A minibinder for a bacterial Rieske domain protein

Our target is a Rieske domain-containing protein from bacteria. The site we are looking at combines a short helix, neighboring loops and a little strand, and it offers both hydrophobic side chains and a cluster of arginines.

Here is the target: MSLTGCELSKQLIGICETRVPQDPESWKLSNNMIEIDLNRVPELSQAGNAIRLENDSLPVRVLVVHGIDNNYHAFKNRCTHYSGGRRIDPVPGKPLIRCCSIGKATFDYEGKVISGPAEKELTKYPVEIKESKLFISLQR

And here is the starting binder, a helical protein of 89 residues: GRDAFLDEMLALAEALLAEYQALYARGKSAVDPEELDARIEKLWDAIAHKGEVAEADESVPVTPSQMARVLRIHNAFMGLDALFAKVMQ

This is the structural model for those sequences.
């Protein structure tokens, strides 16, 4: 499948599609636990969608995926291939996570390497859902 | 816009590569791999944050001049990856 010039340029310089939530108050960190109010994050409402969490108070970048398996998965948003750690995105329509780069290191929802140049699994964080809130533990 | 973003990222990427190539030329022990990794991560953070804004209008075609700068940025990162690999040997 051919890429548009815009898509190719993004892949060459590692720009991902996933964005932070539009409502910056939709989530918070306390005691190494991220709490997300799912009612305020319509970006996660559909299976296959994802958000990224990053700001000055969060010690790591986090990717949160509403998987096509209808489960929530949370990862350190850092590909394990290449120096510097590029960000990662969900693969549309597949239960896969892929580095935002031409090399396309690919992982499953457990963070295990599926294909591409990466040799180490992603860091995955435990996720628990209770009522309309999602809890992510960063103790890994 | 896109031109300013590409010019800034290109300057930063090529400057970082040149800096570490010069350090590596003094001997591989002159390069601190954890420091290099952190410097590269900061550059990826800049690309992620500024690129999201600069590429917001995907209906504007990438010009040949812009693609040339994209390729130079890419090549600078490939150079940094290769240098990092040499340091880690």
């Amino acid at each position: 499948m051919s890429l548009t010039g815009c898509e190719l340029s993004k892949q060459l310089i590692g720009i991902c599609e996933t964005r932070v939530p539009q409502d910056p108050e939709s989530w918070k960190l306390s005691n190494n636990m991220i709490e997300i109010d799912l009612n305020r994050v319509p970006e996660l409402s559909q299976a296959g969608n994802a958000i990224r969490l990053e700001n000055d108070s969060l010690p790591v970048r986090v990717l949160v995926v509403h998987g096509i398996d209808n489960n929530y998965h949370a990862f350190k948003n850092r590909c394990t291939h290449y120096s510097g750690g590029r960000r990662i995105d969900p693969v549309p329509g597949k239960p896969l996570i892929r580095c935002c780069s031409i090399g396309k290191a690919t992982f499953d929802y457990e963070g295990k390497v599926i294909s591409g140049p990466a040799e180490k699994e992603l860091t995955k964080y435990p996720v628990e859902i209770k009522e309309s809130k999602l809890f992510i533990s960063l103790q890994r | 816009g896109r031109d300013a973003f590409l010019d800034e990222m290109l300057a930063l990427a090529e400057a970082l590569l040149a800096e570490y190539q010069a350090l590596y030329a003094r001997g591989k022990s002159a390069v601190d791999p954890e420091e290099l990794d952190a410097r590269i991560e900061k550059l990826w953070d800049a690309i992620a944050h500024k690129g999201e804004v600069a590429e917001a209008d995907e209906s504007v075609p990438v010009t040949p001049s812009q693609m040339a700068r994209v390729l130079r940025i890419h090549n600078a990162f490939m150079g940094l990856d290769a240098l990092f690999a040499k340091v880690m040997q």

Every structure and outcome we discuss is a computed prediction, plausible but untested by experiment. We compare each design with the parent sequence, meaning the best one so far, and keep its changes only if it improves on that parent.

We begin with proline in place of Asp45, aspartate in place of Glu58 and phenylalanine in place of Asp81. Asp45 forms salt bridges with target Arg61 and Arg87, Glu58 with target Lys10, and Asp81 hydrogen bonds to target Ser83. This variant is predicted to be a far weaker binder than the parent sequence, and no reliable bound arrangement emerges. Proline may disrupt the second helix, and two acidic groups are gone, but we cannot divide the blame.

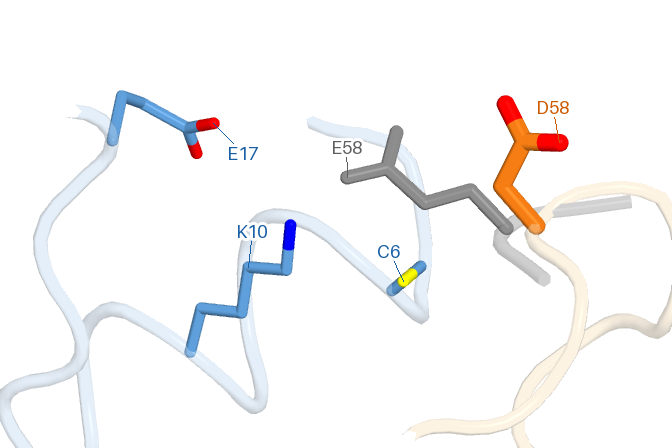
Aspartate in place of Glu58, overlaid on the parent's pose near target Cys6, Lys10 and Glu17, with the old side chain gray, the new one orange and target residues blue. These views use one predicted model apiece and draw its polar contacts as dashes; some don't hold up in repeat predictions, and the text doesn't count them.

Now take isoleucine in place of Asp81 alone. The aspartate rests against target Tyr82 and bonds to both the backbone and side chain of Ser83. Following this change, the modelled complex is far less stable. Its geometry is again uncertain, but isoleucine's side chain cannot make those hydrogen bonds, which suggests that they anchor the binder.

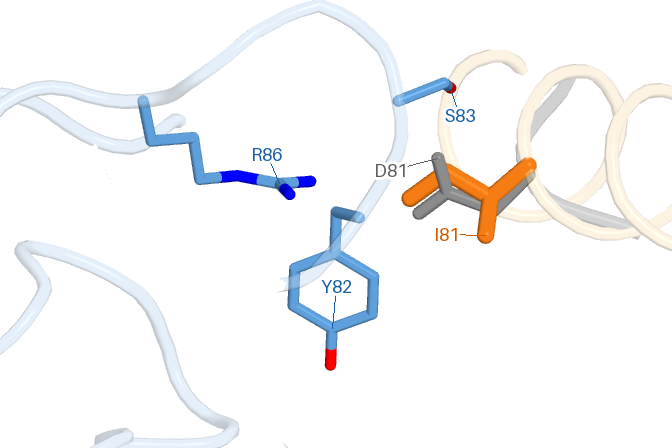
Isoleucine in place of Asp81, overlaid on the parent's pose near target Tyr82, Ser83 and Arg86.

Next comes phenylalanine in place of Glu55, which lies against target Lys10. Were the binder to take this on, the expected result would be a large improvement in binding. The ring settles against target Cys6, Ser9 and Ile15, probably burying surface that a charged glutamate covers poorly. Elsewhere, binder Trp44 gains a hydrogen bond to the backbone of target Ser83, and binder Met78 meets target Tyr82. We carry Phe55 forward.

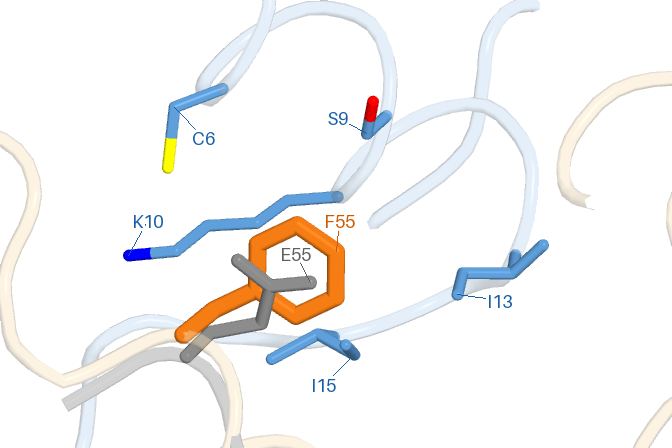
Phenylalanine in place of Glu55, with target Cys6, Ser9, Lys10 and Ile15.

Consider leucine in place of Glu52, which forms salt bridges with target Arg19 and Arg52. The leucine variant is a weaker predicted binder than the parent sequence. It finds target Ile15, but that hydrophobic contact apparently does not repay the loss of charge pairing.

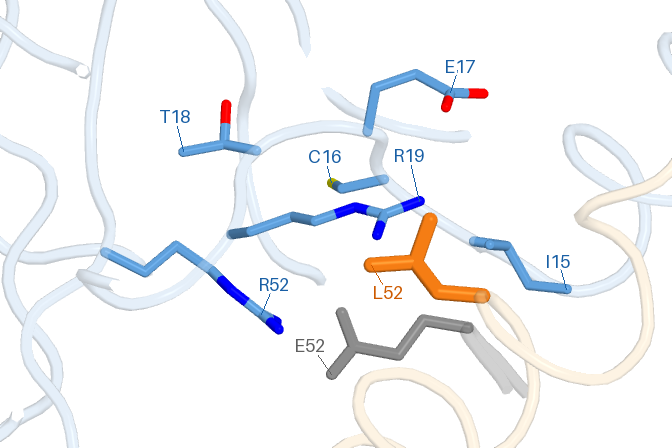
Leucine in place of Glu52, with target Ile15, Arg19 and Arg52.

What about asparagine in place of Trp44? The tryptophan lies against target Ile13, Gly84 and Arg86 and hydrogen bonds to Ser83 and Arg87. After this change, the computed complex is about equally stable. Asparagine bonds to the backbone of target Gly84, while binder Ile47 picks up target Ile13, and together these may make up for the missing ring. The parent keeps Trp44.

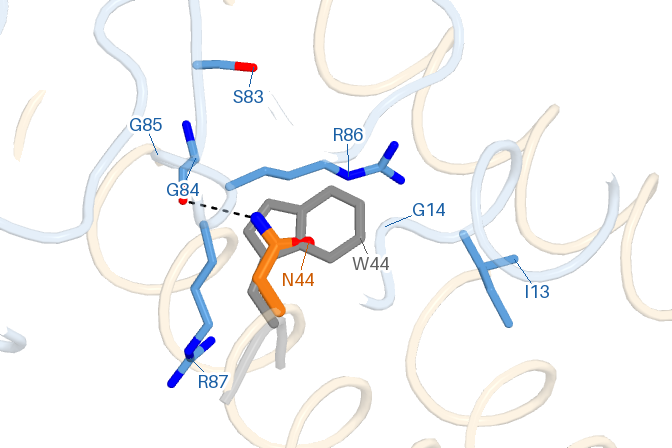
Asparagine in place of Trp44, with target Ile13, Ser83, Gly84 and Arg86.

On the third helix we have methionine in place of Val70, which sits against target Ser9 and Leu12. Adopting it would bring a predicted loss of binding. Methionine trades Leu12 for target Ile13, while binder Phe55 loses target Ser9 and binder Val62 loses target Gly5. The longer chain seems to disturb the fit along the target helix.

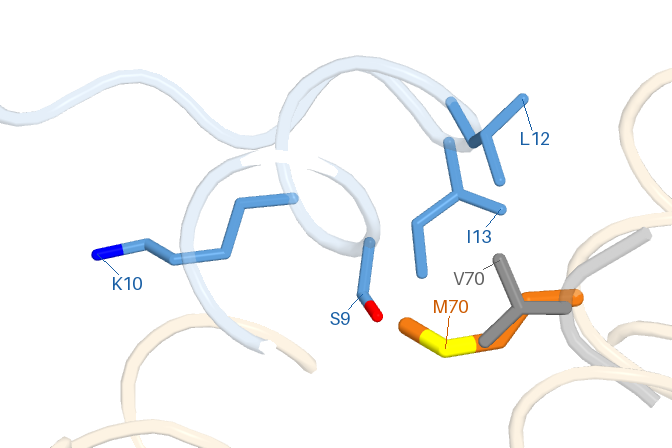
Methionine in place of Val70, with target Ser9, Leu12 and Ile13.

Here is phenylalanine in place of Glu52, the partner of target Arg19 and Arg52. This variant is expected to bind more weakly than the parent sequence. The ring still leans on Arg19, but the salt bridges are gone. Taken with the leucine result, this suggests that the negative charge is what matters.

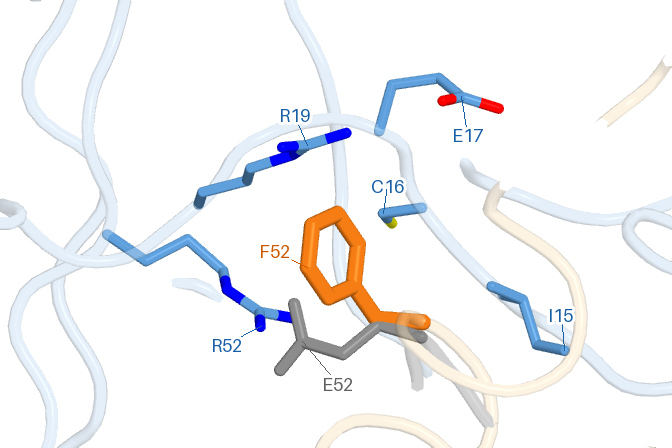
Phenylalanine in place of Glu52, with target Arg19 and Arg52.

The next design has glutamine in place of Asp37, tyrosine in place of Ala48 and leucine in place of Val62. On the target, the old residues meet Arg78 and Gly84, Arg87, and Gly5 and Cys6, respectively. Following these changes, the modelled complex is far less stable. Tyrosine adds hydrogen bonds to target Cys16 and Arg52, but glutamine only grazes Arg78, leucine lets go of Gly5, and binder Ile40 leaves target Ser83 and Gly84. Losing the Asp37 salt bridge may contribute, though no change is isolated here.

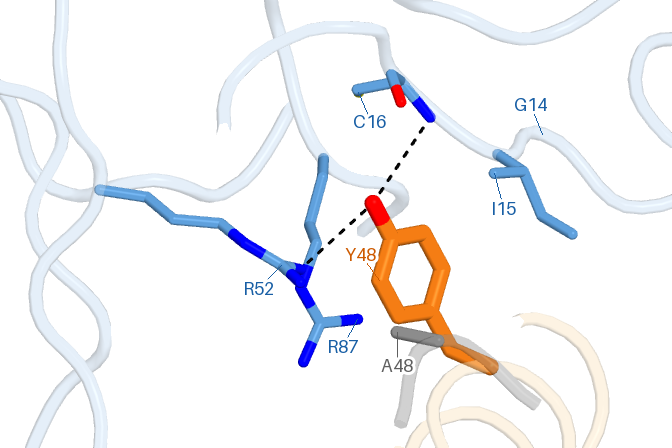
Tyrosine in place of Ala48, with target Ile15, Cys16, Arg52 and Arg87.

Now we put leucine in place of Asp37, which pairs with target Arg78 and bonds to the backbone of Gly84. Were the binder to take this on, the computed result would be a loss of binding. Leucine hardly reaches target Ser83, and binder Ile40 and Glu41 both lose touch with Gly84. The aspartate probably holds this end of the helix against the target loop.

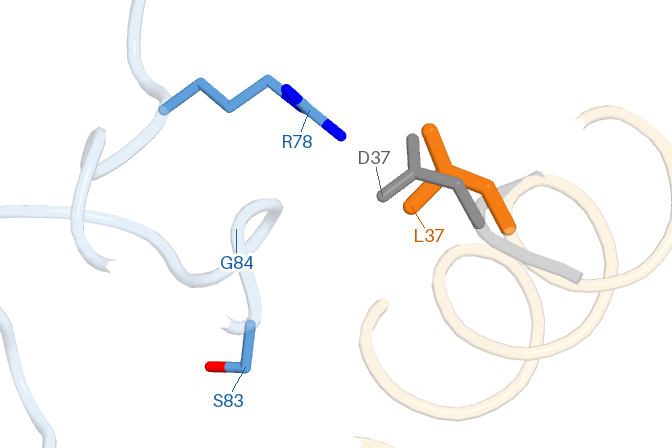
Leucine in place of Asp37, with target Arg78, Ser83 and Gly84.

Take glutamine in place of Ala48, whose only partner is target Arg87. The glutamine variant is predicted to be a stronger binder than the parent sequence. It keeps Arg87, reaches target Ile15, Cys16 and Arg52, and hydrogen bonds to the Cys16 backbone. It likely fills space that alanine leaves empty, outweighing the lost bond between binder Trp44 and target Ser83. Gln48 joins Phe55 in the parent.

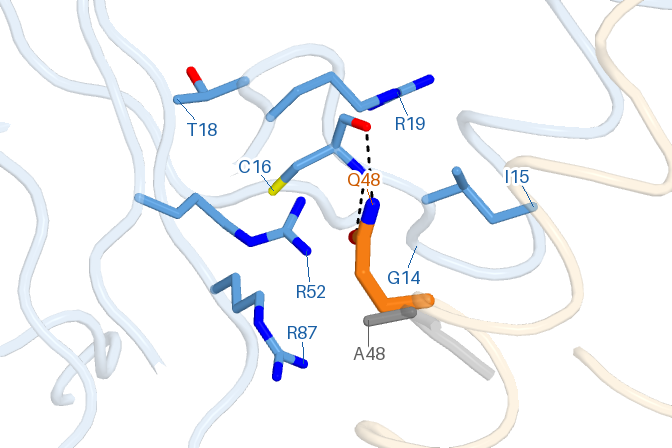
Glutamine in place of Ala48, with target Ile15, Cys16, Arg52 and Arg87.

We turn to isoleucine in place of Val31, asparagine in place of Trp44 and arginine in place of His49. Val31 has no lasting target contact, Trp44 covers target Ile13, Gly84 and Arg86, and His49 bonds to target Glu54. With these changes, the predicted complex is about as stable as before. Ile31 stays out of the interface, Asn44 hydrogen bonds to target Ser83, Gly84 and Arg86, and Arg49 gives up Glu54 and sits near the like charge of target Arg87. Gains and losses may cancel, and we keep none of the three.

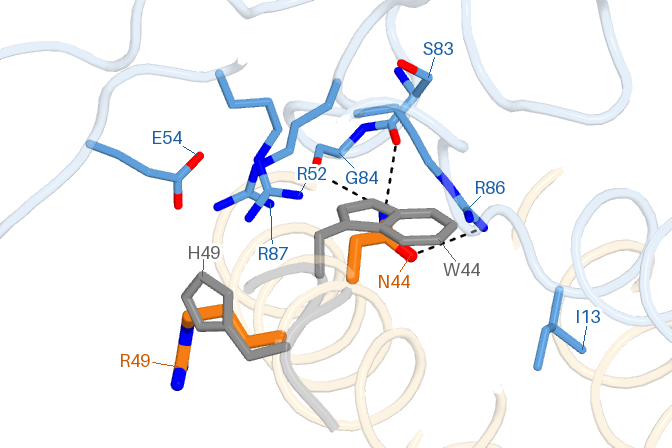
Asparagine in place of Trp44 and arginine in place of His49, with target Glu54, Ser83, Gly84, Arg86 and Arg87.

Another design has glutamate in place of both Asp37 and Asp45, and valine in place of Phe55. The aspartates pair with target Arg78, Arg61 and Arg87, and the ring covers target Cys6, Ser9 and Ile15. Taking these on would be expected to weaken binding. Those salt bridges survive, but Glu37 lacks the bond to target Gly84, and Glu45 approaches the negative target Glu54. Valine touches target Cys6 and Lys10 while missing Ser9 and Ile15. Any of these could account for the loss.

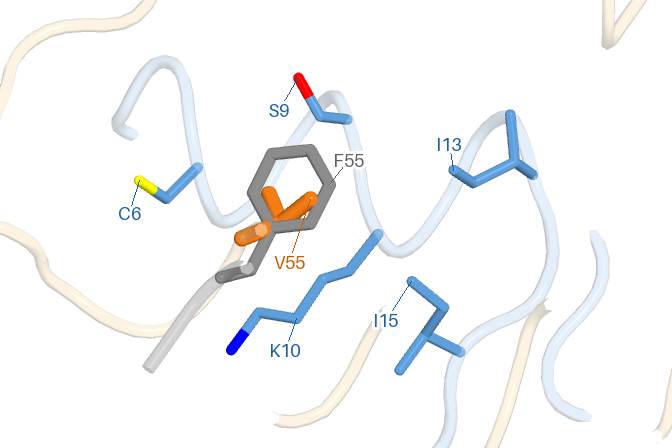
Valine in place of Phe55, with target Cys6, Ser9, Lys10 and Ile15.

We return to asparagine in place of Trp44, now alone in the parent carrying Gln48, where the ring meets target Ile13, Gly84 and Arg86. This variant is essentially no different in predicted binding. Asparagine bonds to Arg86 and the backbones of target Ser83 and Gly84, but binder Asp81 loses target Tyr82 and its bond to the Ser83 side chain. It looks like an even trade, and the parent stands.

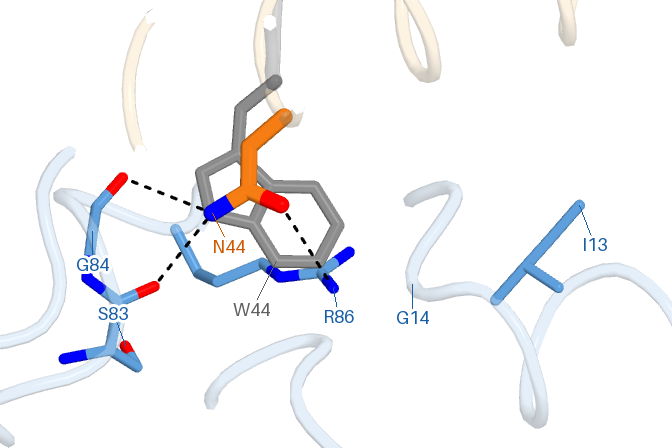
Asparagine in place of Trp44, with target Ile13, Gly14, Ser83, Gly84 and Arg86.

Suppose instead we have aspartate in place of Trp44, removing the same ring contacts. Following this change, the computed complex is less stable. Aspartate forms salt bridges with target Arg61, Arg86 and Arg87, so its own contacts do not explain the result. Binder Glu41 does lose target Gly84, and binder Ile47 loses target Ile15. Stripping water from another charge may also be costly.

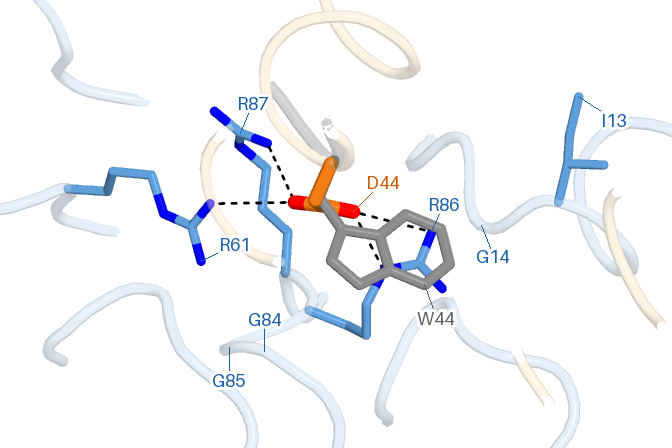
Aspartate in place of Trp44, with target Arg61, Arg86 and Arg87.

Now combine asparagine in place of Trp44, tyrosine in place of Leu71 and glutamine in place of Phe77. Trp44 covers target Ile13, Gly84 and Arg86, while Leu71 just brushes target Leu12 and Phe77 brushes Arg86. Were the binder to take these on, the predicted result would be an improvement in binding. Tyr71 rests on Leu12, Gln77 lies against Ile13 and hydrogen bonds to its backbone and to Arg86, and Asn44 makes only glancing contact. Since asparagine alone is neutral, the gain probably involves Tyr71, Gln77 or their interplay with it. All three enter the parent sequence.

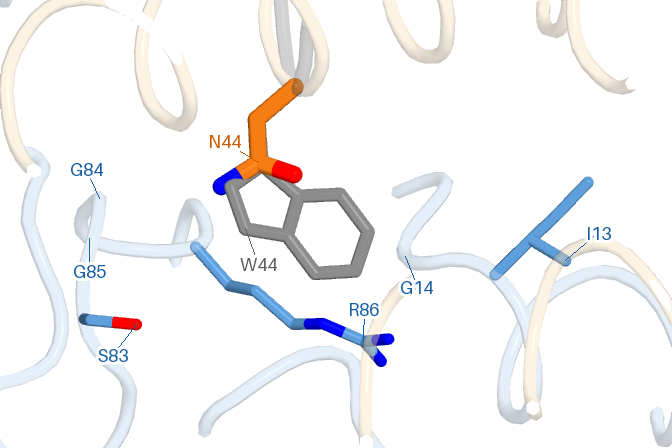
Asparagine in place of Trp44, with target Ile13, Ser83, Gly84, Gly85 and Arg86.

Next is asparagine in place of His74, which touches target Leu12 and bonds to its backbone. The asparagine variant is predicted to bind about as well as the parent sequence. It makes both of the same contacts, so either hydrogen bond donor seems adequate. His74 stays.

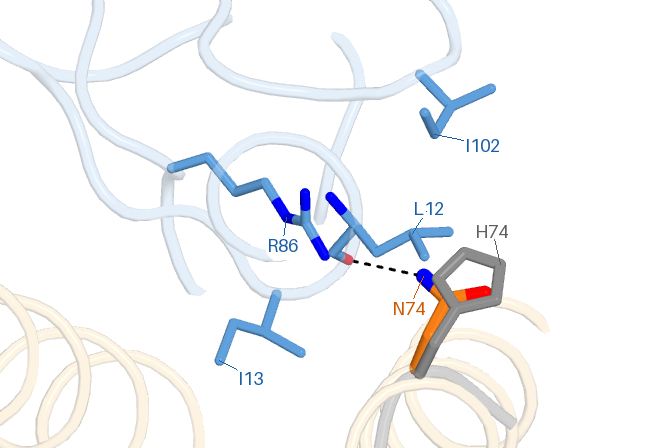
Asparagine in place of His74, with target Leu12 and Ile13.

Consider serine in place of His49, the hydrogen bond partner of target Glu54. After this change, the modelled complex is about equally stable. Serine makes no persistent contact, and binder Glu41 loses its salt bridge to target Arg61. The Glu54 bond apparently adds little, consistent with the design containing Arg49. We keep His49.

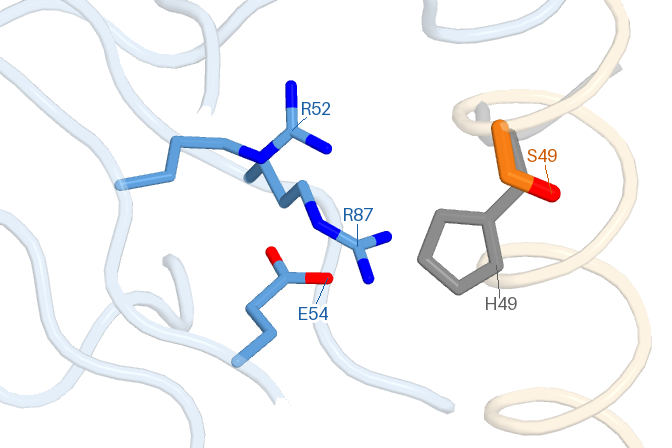
Serine in place of His49, with target Arg52, Glu54 and Arg87.

In the binder's loop we have isoleucine in place of Val62, which lies against target Gly5 and Cys6. Adopting it would bring no real change in predicted binding. Isoleucine keeps only Gly5, while binder Phe55 gains target Lys10, perhaps an even exchange. The parent is unchanged.

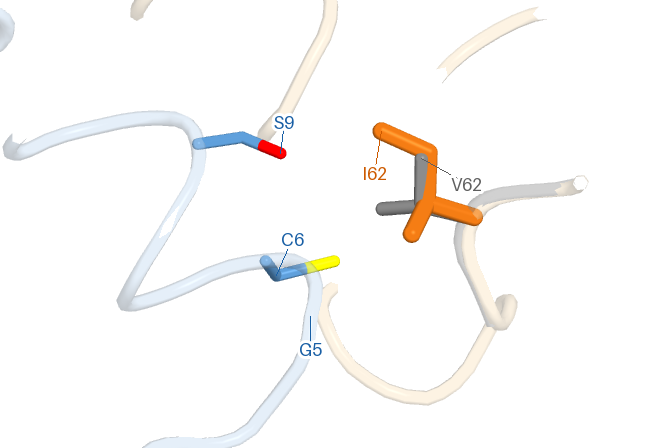
Isoleucine in place of Val62, with target Gly5, Cys6 and Ser9.

And what of asparagine in place of Val62, beside the same target Gly5 and Cys6? This variant is much the same as the parent sequence in computed binding. Asparagine swaps those contacts for a hydrogen bond to target Ser9, and binder Phe5 loses target Ile15. The loop position seems to tolerate either chemistry, and Val62 remains.

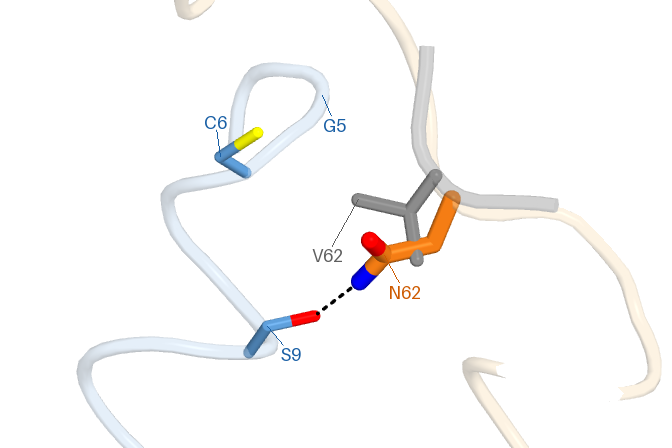
Asparagine in place of Val62, with target Gly5, Cys6 and Ser9.

The best design overall therefore carries Asn44, Gln48, Phe55, Tyr71 and Gln77. It is predicted to bind far better than the start, and its interface is modelled with confidence.

Here is its sequence: GRDAFLDEMLALAEALLAEYQALYARGKSAVDPEELDARIEKLNDAIQHKGEVAFADESVPVTPSQMARVYRIHNAQMGLDALFAKVMQ

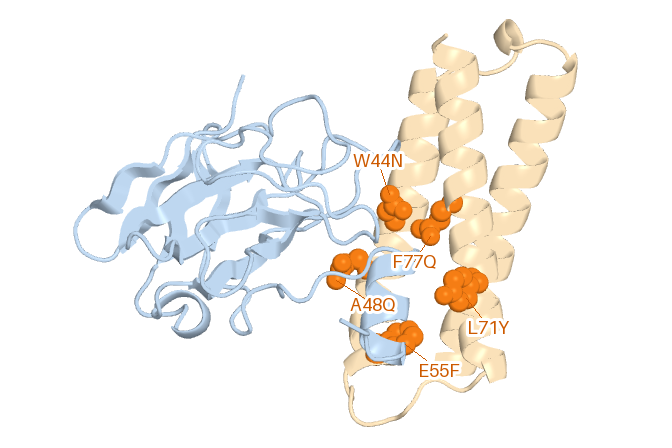
The whole final complex, with the target pale blue, the binder pale orange and the side chains that differ from the start as orange spheres.

So what does this target want? The predictions favor acidic residues along the binder's second helix, facing the target's arginines. The evidence is clearest for Asp37 and Glu52, with Glu41 and Asp45 making similar pairings. They also favor polar side chains that reach the target backbone: binder Asp81 to Ser83, Gln48 to Cys16 and, as part of a combination, Gln77 to Ile13. Along the target helix, they favor an aromatic ring at binder position 55, a compact valine at 70 and possibly tyrosine at 71.

Binder positions 49, 62 and 74 tolerate the alternatives tried, and 44 accepts tryptophan or asparagine. What the predictions advise against is a hydrophobic residue at 37, 52 or 81, methionine at 70, probably proline within the second helix, and aspartate at 44, however inviting the nearby arginines look.